The target is a bacterial ribonuclease P protein component.

Target sequence: MEADGIGREEGQEVGAGAHARRFPKAERLRRSGDIQLVLSRGSRHSLGGMQLLTAERPGRAGTRAGFIVKRKLGCACMRNLMKRRMREAYRDVKHRLGPGRDLVVSATAVLDYKAVRRNLEELLARSGAIENHGKPE

Starting minibinder: SEENEGEYDIIFINDETGKEAEVSISGSSISLEQVMQVALALMELGGDEDPAELLELAKEIIKELQ

A model of the two together, with the target as the first chain:
């Protein structure tokens, strides 16, 4: 029984040596499963005719977002309106997201821009995707 | 009326690349063609993910729409 070692060192506390770094490889090879985890095990939040699935993706610099509109929502013009409103709302809040996120947002109702924007912000806040340090209690 | 419950419009946005892609899925059942359409849209987003990873993501997206 000598699993005690010299403590459980980070071992590579320097990582500066060209020989003792292994984490760059793990970063590239392990991350594909994270995407599947978002959709199959992600947190789901619903509000006012919208749903959000989201997860952090360590090692990524930006966000990927998917916006889904069901055909039964309405005619093509109504669906195009909802797609535009969700896209515009996202663009207006995305600066508040932390790096490395996947978002999937779906709509089951036609909403005006104000409602889409408010629902998206609230869903993101509930999921923890938005920085909350500026939000008043 | 309900026969088209599996039809969806999807817009993808990748903020790392600034690219967008759109795909429409129609039909009454999930098919390999639909999965491929979503995967191709994801590839157009211009990320550094392997195509196999994007194919798996496309499958999960399609499964969530069921």
């Amino acid at each position: 029984m000598e699993a005690d070692g010299i403590g459980r060192e980070e071992g590579q506390e320097v990582g500066a040596g060209a020989h003792a770094r292994r984490f760059p490889k793990a970063e590239r090879l392990r991350r594909s499963g994270d995407i599947q985890l978002v959709l199959s095990r992600g947190s789901r939040h619903s509000l006012g005719g919208m749903q959000l699935l989201t997860a952090e993706r360590p090692g990524r610099a930006g966000t990927r977002a998917g916006f889904i509109v069901k055909r039964k929502l309405g005619c093509a013009c109504m669906r195009n309106l909802m797609k535009r409103r969700m896209r515009e709302a996202y663009r207006d809040v995305k600066h508040r997201l932390g790096p490395g996120r996947d978002l999937v947002v779906s709509a089951t109702a036609v909403l005006d821009y104000k409602a889409v924007r408010r629902n998206l912000e609230e869903l993101l806040a509930r999921s923890g995707a938005i920085e909350n340090h500026g939000k008043p209690e | 009326s309900e026969e088209n419950e599996g039809e969806y419009d999807i817009i993808f946005i990748n903020d790392e690349t600034g690219k967008e892609a759109e795909v429409s899925i129609s039909g009454s059942s999930i098919s390999l063609e639909q999965v491929m359409q979503v995967a191709l849209a994801l590839m157009e987003l211009g990320g550094d993910e392997d195509p196999a990873e994007l194919l798996e993501l496309a499958k999960e997206i399609i499964k969530e729409l069921q």

Every structure and binding effect described here is a computed prediction, and none has been measured.

The first candidate changes L to F at position 65, in the binder's second helix, where the leucine rests against target I68. It is predicted to perform like the starting design, which remains the incumbent. The ring reaches further, adding target L53, V104 and S106, but the extra contact brings no clear gain.

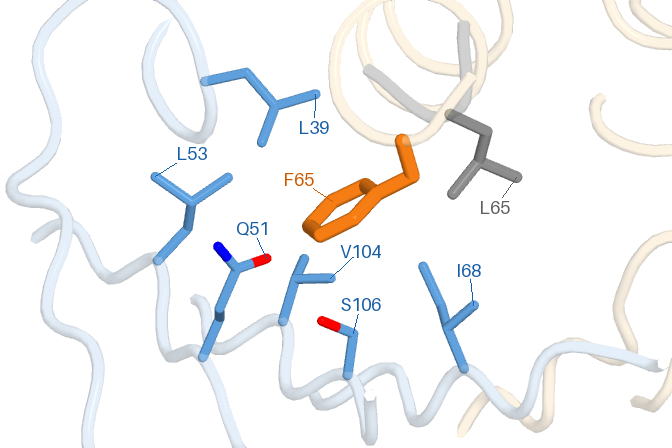
L to F at position 65 near target L53, I68, V104 and S106, with the old side chain gray, the new one orange and target residues blue. Here and below, any dashes link polar atoms that lie close in one sampled model; some don't hold up in repeat predictions, and the text doesn't count them.

Next come S to K at position 24 and E to Q at position 64. The serine, on the binder's second strand, has no stable partner, while the helical glutamate touches target L39 and L53 and forms a salt bridge with R44. If both mutations were made, binding would probably be little changed. The glutamine keeps L53 and hydrogen-bonds to R44, and the lysine sits near the like-charged target K83. Neither mutation is kept.

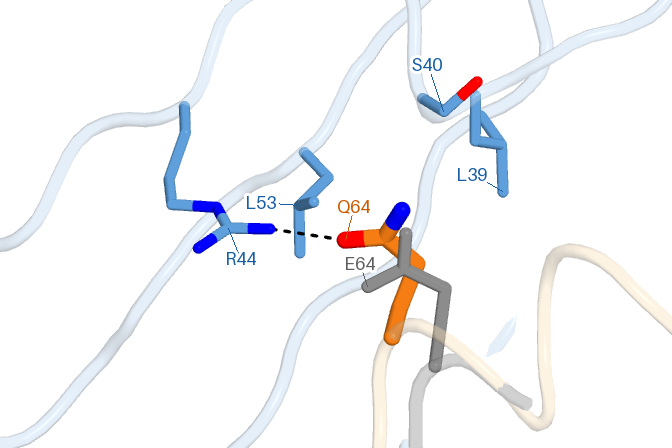
E to Q at position 64, with target L39, R44 and L53.

Another candidate changes E to T at position 64 alone, replacing that same partner of target L39, R44 and L53. The predicted effect on binding is neutral. Threonine retains only the L53 contact, which suggests that this salt bridge to R44 is dispensable.

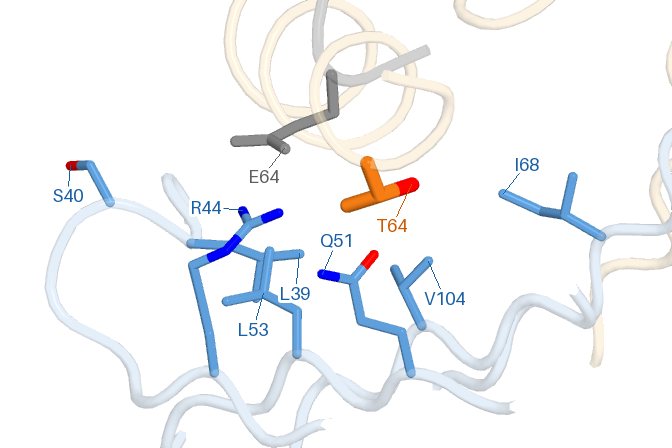
E to T at position 64, with target L39, R44 and L53.

In a binder loop, E to F at position 16 replaces a side chain that hydrogen-bonds to the backbone of target A61 and G62. This binder is predicted to underperform the incumbent. Phenylalanine still touches A61 but cannot make those bonds, so a polar group probably suits this target loop better.

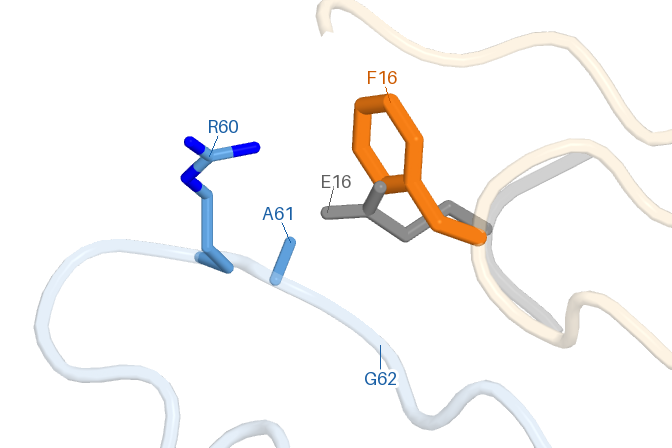
E to F at position 16, with target R60, A61 and G62.

The binder's first strand pairs with a target strand. There, I to N at position 13 swaps a residue that bonds to target A65 through its backbone and nestles against F67, R87 and Y90. With this mutation, binding would probably be compromised. The backbone bond survives, but the side-chain contacts vanish. A polar amide is likely a poor substitute for isoleucine against these aromatic rings.

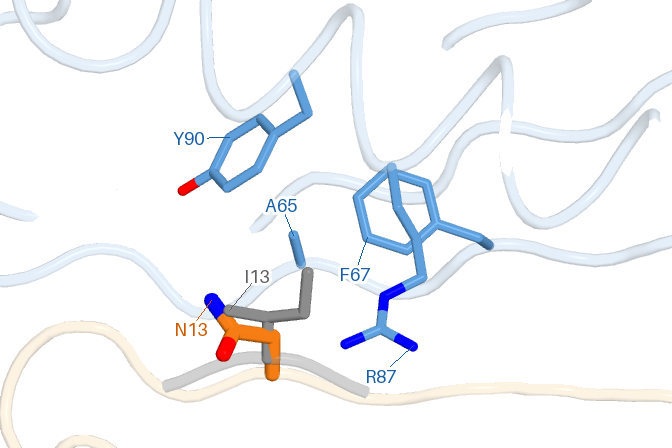
I to N at position 13, with target A65, F67, R87 and Y90.

Two loop mutations follow, D to G at position 48 and E to S at position 49. The aspartate forms a salt bridge with target R60, and the glutamate with R57, R60 and R64. The predicted effect is negative. Glycine has no lasting contact and serine only grazes the arginines. Lost charge pairing is the likely cause, though the two positions' shares cannot be separated.

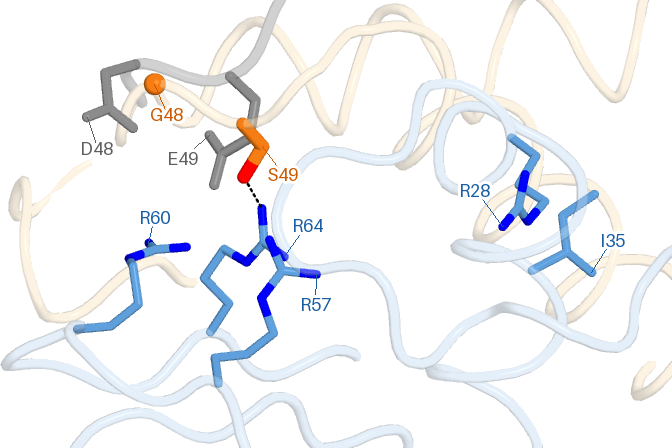
D to G at position 48 and E to S at position 49, with target R57, R60 and R64.

Back on the first strand, N to A at position 14 shortens a side chain lying against target R64. The model places this candidate behind the incumbent. The binder shifts, and the alanine makes a backbone bond with target A65 and touches Y90, while binder D9, F12 and I13 each lose some packing. The asparagine may help hold the strand in position.

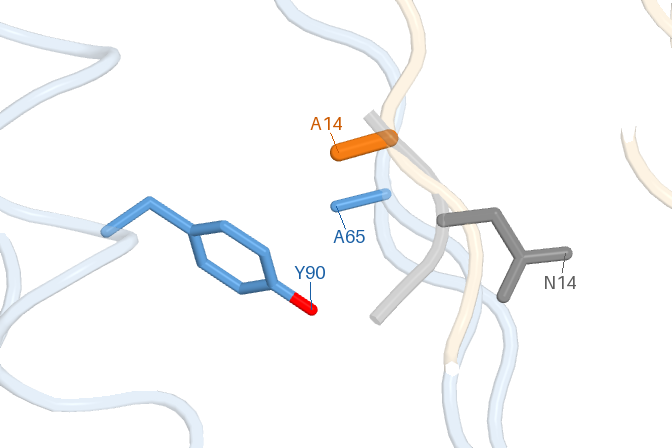
N to A at position 14, with target A65 and Y90 and the old binder laid onto the new pose.

The next candidate combines E to L at position 49, the partner of target R57, R60 and R64, with E to T at position 60, a helix residue touching target L39. If these were made, binding would probably be badly compromised. Leucine leans on R64 without any salt bridge, and threonine scarcely reaches L39. Uncharging position 49 is again a plausible culprit, but it is not tested alone.

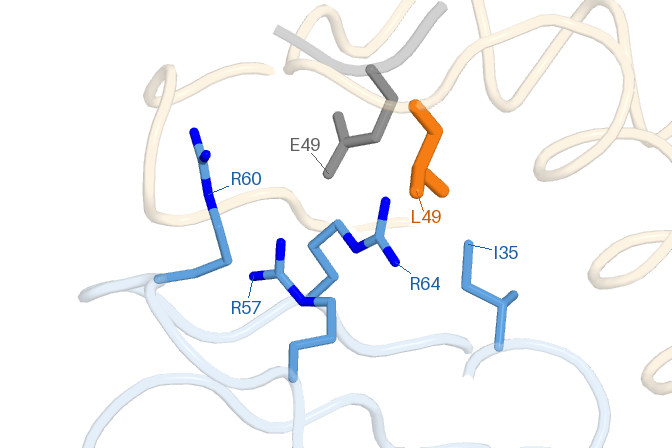
E to L at position 49, with target R57, R60 and R64.

On the first strand, D to Y at position 9 replaces an aspartate that bonds to target V69 through its backbone and forms salt bridges with R79 and K83. The predicted effect is strongly negative. Tyrosine keeps the backbone bond and still lies against K83, but the salt bridges are gone. This basic patch appears to need a negative charge.

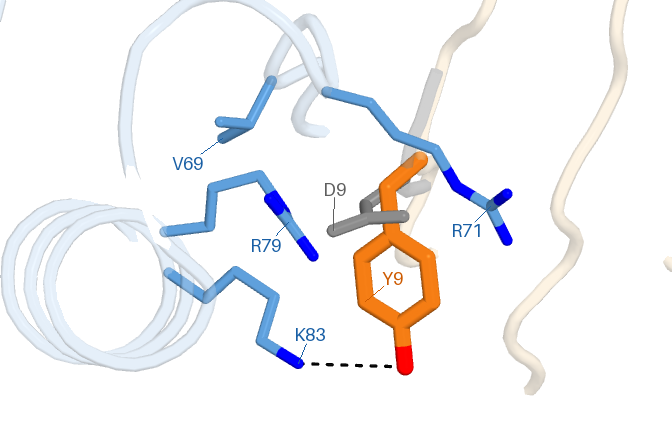
D to Y at position 9, with target V69, R71, R79 and K83.

Then come E to R at position 7 and E to I at position 22, one on each binder strand. The first glutamate has a backbone bond and a salt bridge with target R71, and the second a salt bridge with target K83. This binder is predicted to fall far short of the incumbent. The new arginine keeps the backbone bond but brings positive charge up against R71, while the isoleucine finds no stable partner. Repulsion and lost attraction may both contribute.

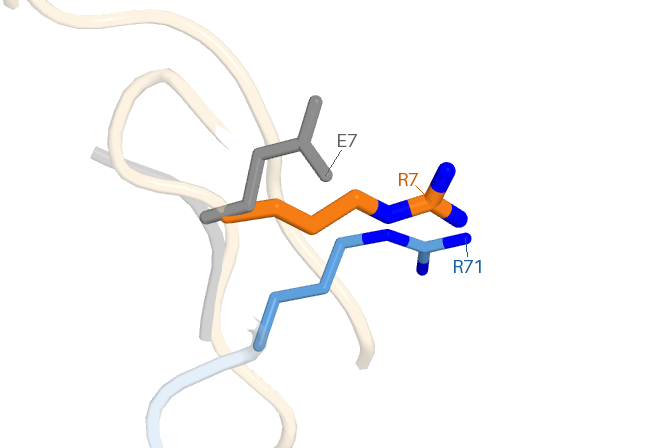
E to R at position 7, with target R71.

With D to E at position 9, the side chain that pairs with target R79 and K83 grows by one carbon. If this mutation were made, binding would probably be improved, and the candidate becomes the incumbent. Glutamate preserves those salt bridges and the backbone bond to V69, and adds a salt bridge with target R71. Set beside the tyrosine result, this suggests that extra reach helps provided the charge stays.

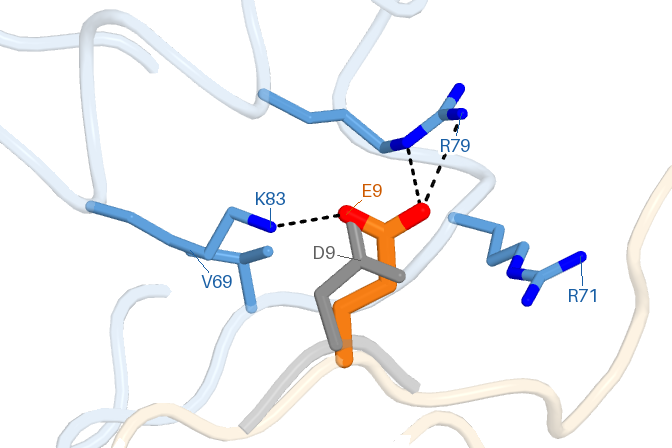
D to E at position 9, with target V69, R71, R79 and K83.

On that background, I to V at position 30, in a loop, and A to E at position 52, in the second helix, alter residues with no stable target contact. The predicted effect is neutral, so the incumbent stands. Neither replacement engages the target, and added negative charge seems of little use without a nearby partner.

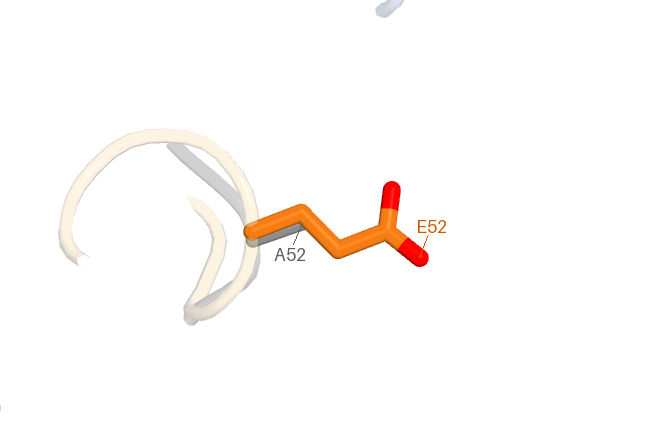
A to E at position 52, with no target residue close enough to draw.

On the second strand, E to R at position 20 and E to P at position 22 replace glutamates paired with target R87 and K83, respectively. The binder is predicted to underperform the incumbent by a wide margin. The arginine now faces the like-charged R87, the proline has no stable contact, and binder E16 loosens its hold on target R60 and A61. Besides the poorer charge match, proline may disturb the strand, since it lacks a backbone hydrogen to donate.

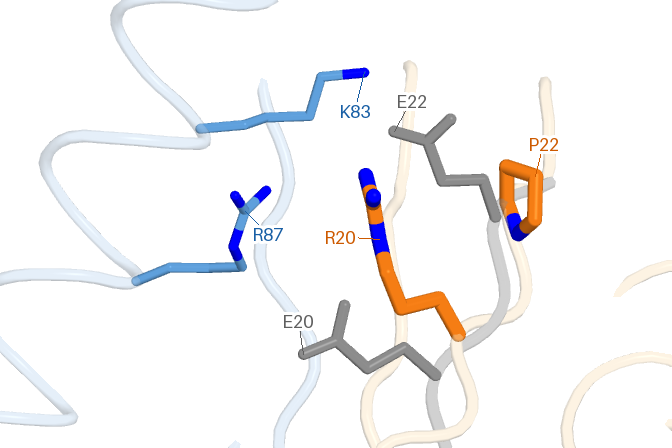
E to R at position 20 and E to P at position 22, with target K83 and R87.

In the second helix, I to S at position 61 trims a residue that only brushes target L39, I68 and V104. With this mutation, binding would probably stay about the same. Serine makes no stable contact, the pose shifts, and binder E49 loses its salt bridges with target R60 and R64. The contacts do not explain why this costs so little, and they caution against crediting any single bridge.

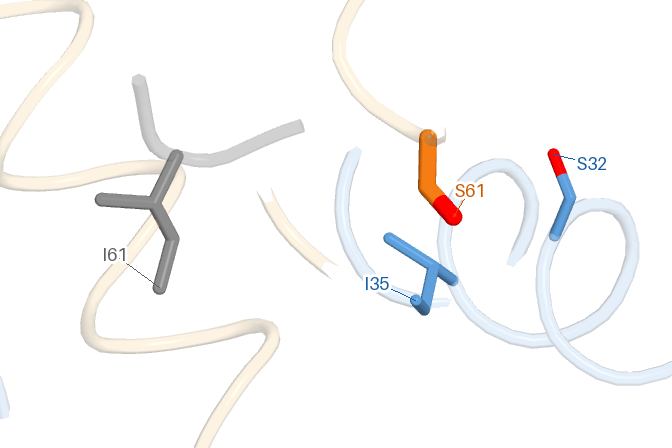
I to S at position 61, with target S32 and I35 and the old binder laid onto the new pose.

Next door, E to I at position 60 replaces the glutamate resting on target L39. The predicted effect is neutral, and the incumbent is unchanged. Isoleucine touches the same leucine, so charge here seems unnecessary. That hints at position 49 as the source of the earlier joint loss, although threonine at position 60 might behave differently.

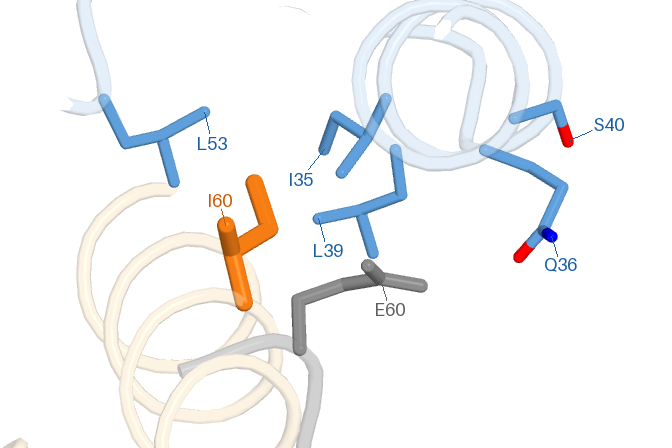
E to I at position 60, with target I35, L39 and L53.

Another pair is N to Y at position 4 and E to M at position 64. The asparagine, in the binder's opening loop, just skims target R71, while the glutamate pairs with target R44 and touches L53. This candidate is predicted to outperform the incumbent and takes its place. Tyrosine lies against target R71 and K72, and methionine settles onto Q51, L53 and V104. Binder L45 and L57 also gain contacts with target R64 and D102, respectively. An aromatic ring can rest along long basic side chains, and methionine suits a largely nonpolar patch, but neither mutation can claim the gain alone.

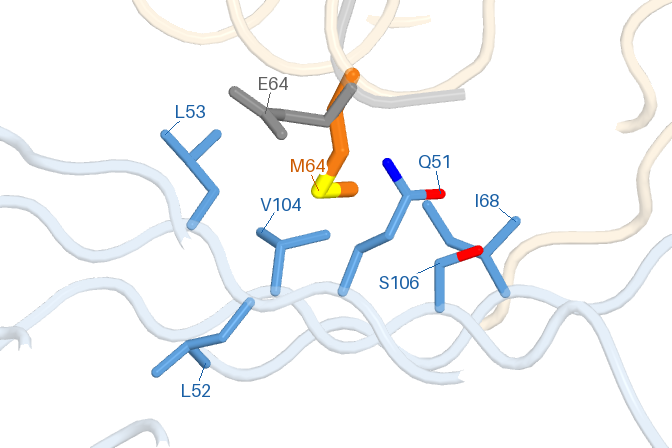
E to M at position 64, with target Q51, L53 and V104 and the old binder laid onto the new pose.

That candidate is the best overall, carrying N to Y at position 4, D to E at position 9 and E to M at position 64. It is predicted to bind far better than the start, with a confidently modelled interface.

Final sequence: SEEYEGEYEIIFINDETGKEAEVSISGSSISLEQVMQVALALMELGGDEDPAELLELAKEIIKMLQ

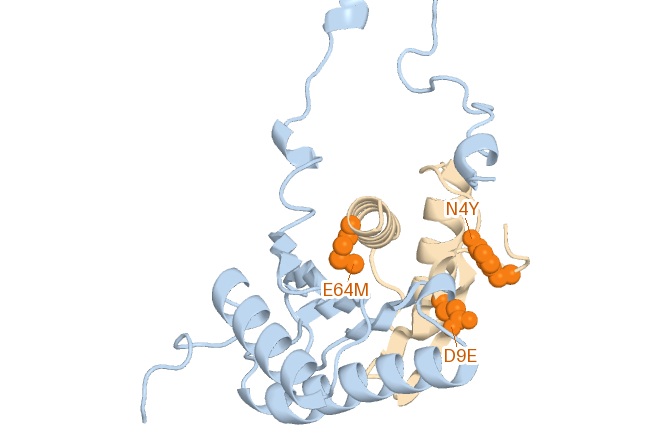
The final complex, with the target pale blue, the binder pale orange and side chains that differ from the start as orange spheres.

For this target, the predictions favor a binder strand running from position 7 to 15, bonded to the target backbone from R71 back to T63. Along it, they favor glutamate at position 9 for target R71, R79 and K83, a hydrophobic side chain at 13 for F67 and Y90, and asparagine over alanine at 14. Binder position 16 does better with glutamate than with phenylalanine. Acids at binder positions 7, 20, 22, 48 and 49 look worth keeping, though each was changed only alongside another mutation, and of these only E49 retains salt bridges in the final model.

The second helix is more tolerant at positions 60, 61, 64 and 65, and the best prediction combines methionine at 64, against target L53 and V104, with tyrosine at 4, against R71 and K72. The predictions argue against stripping acids from beside the target's basic patches, pointing arginine at target R71 or R87, and putting a polar side chain at binder position 13.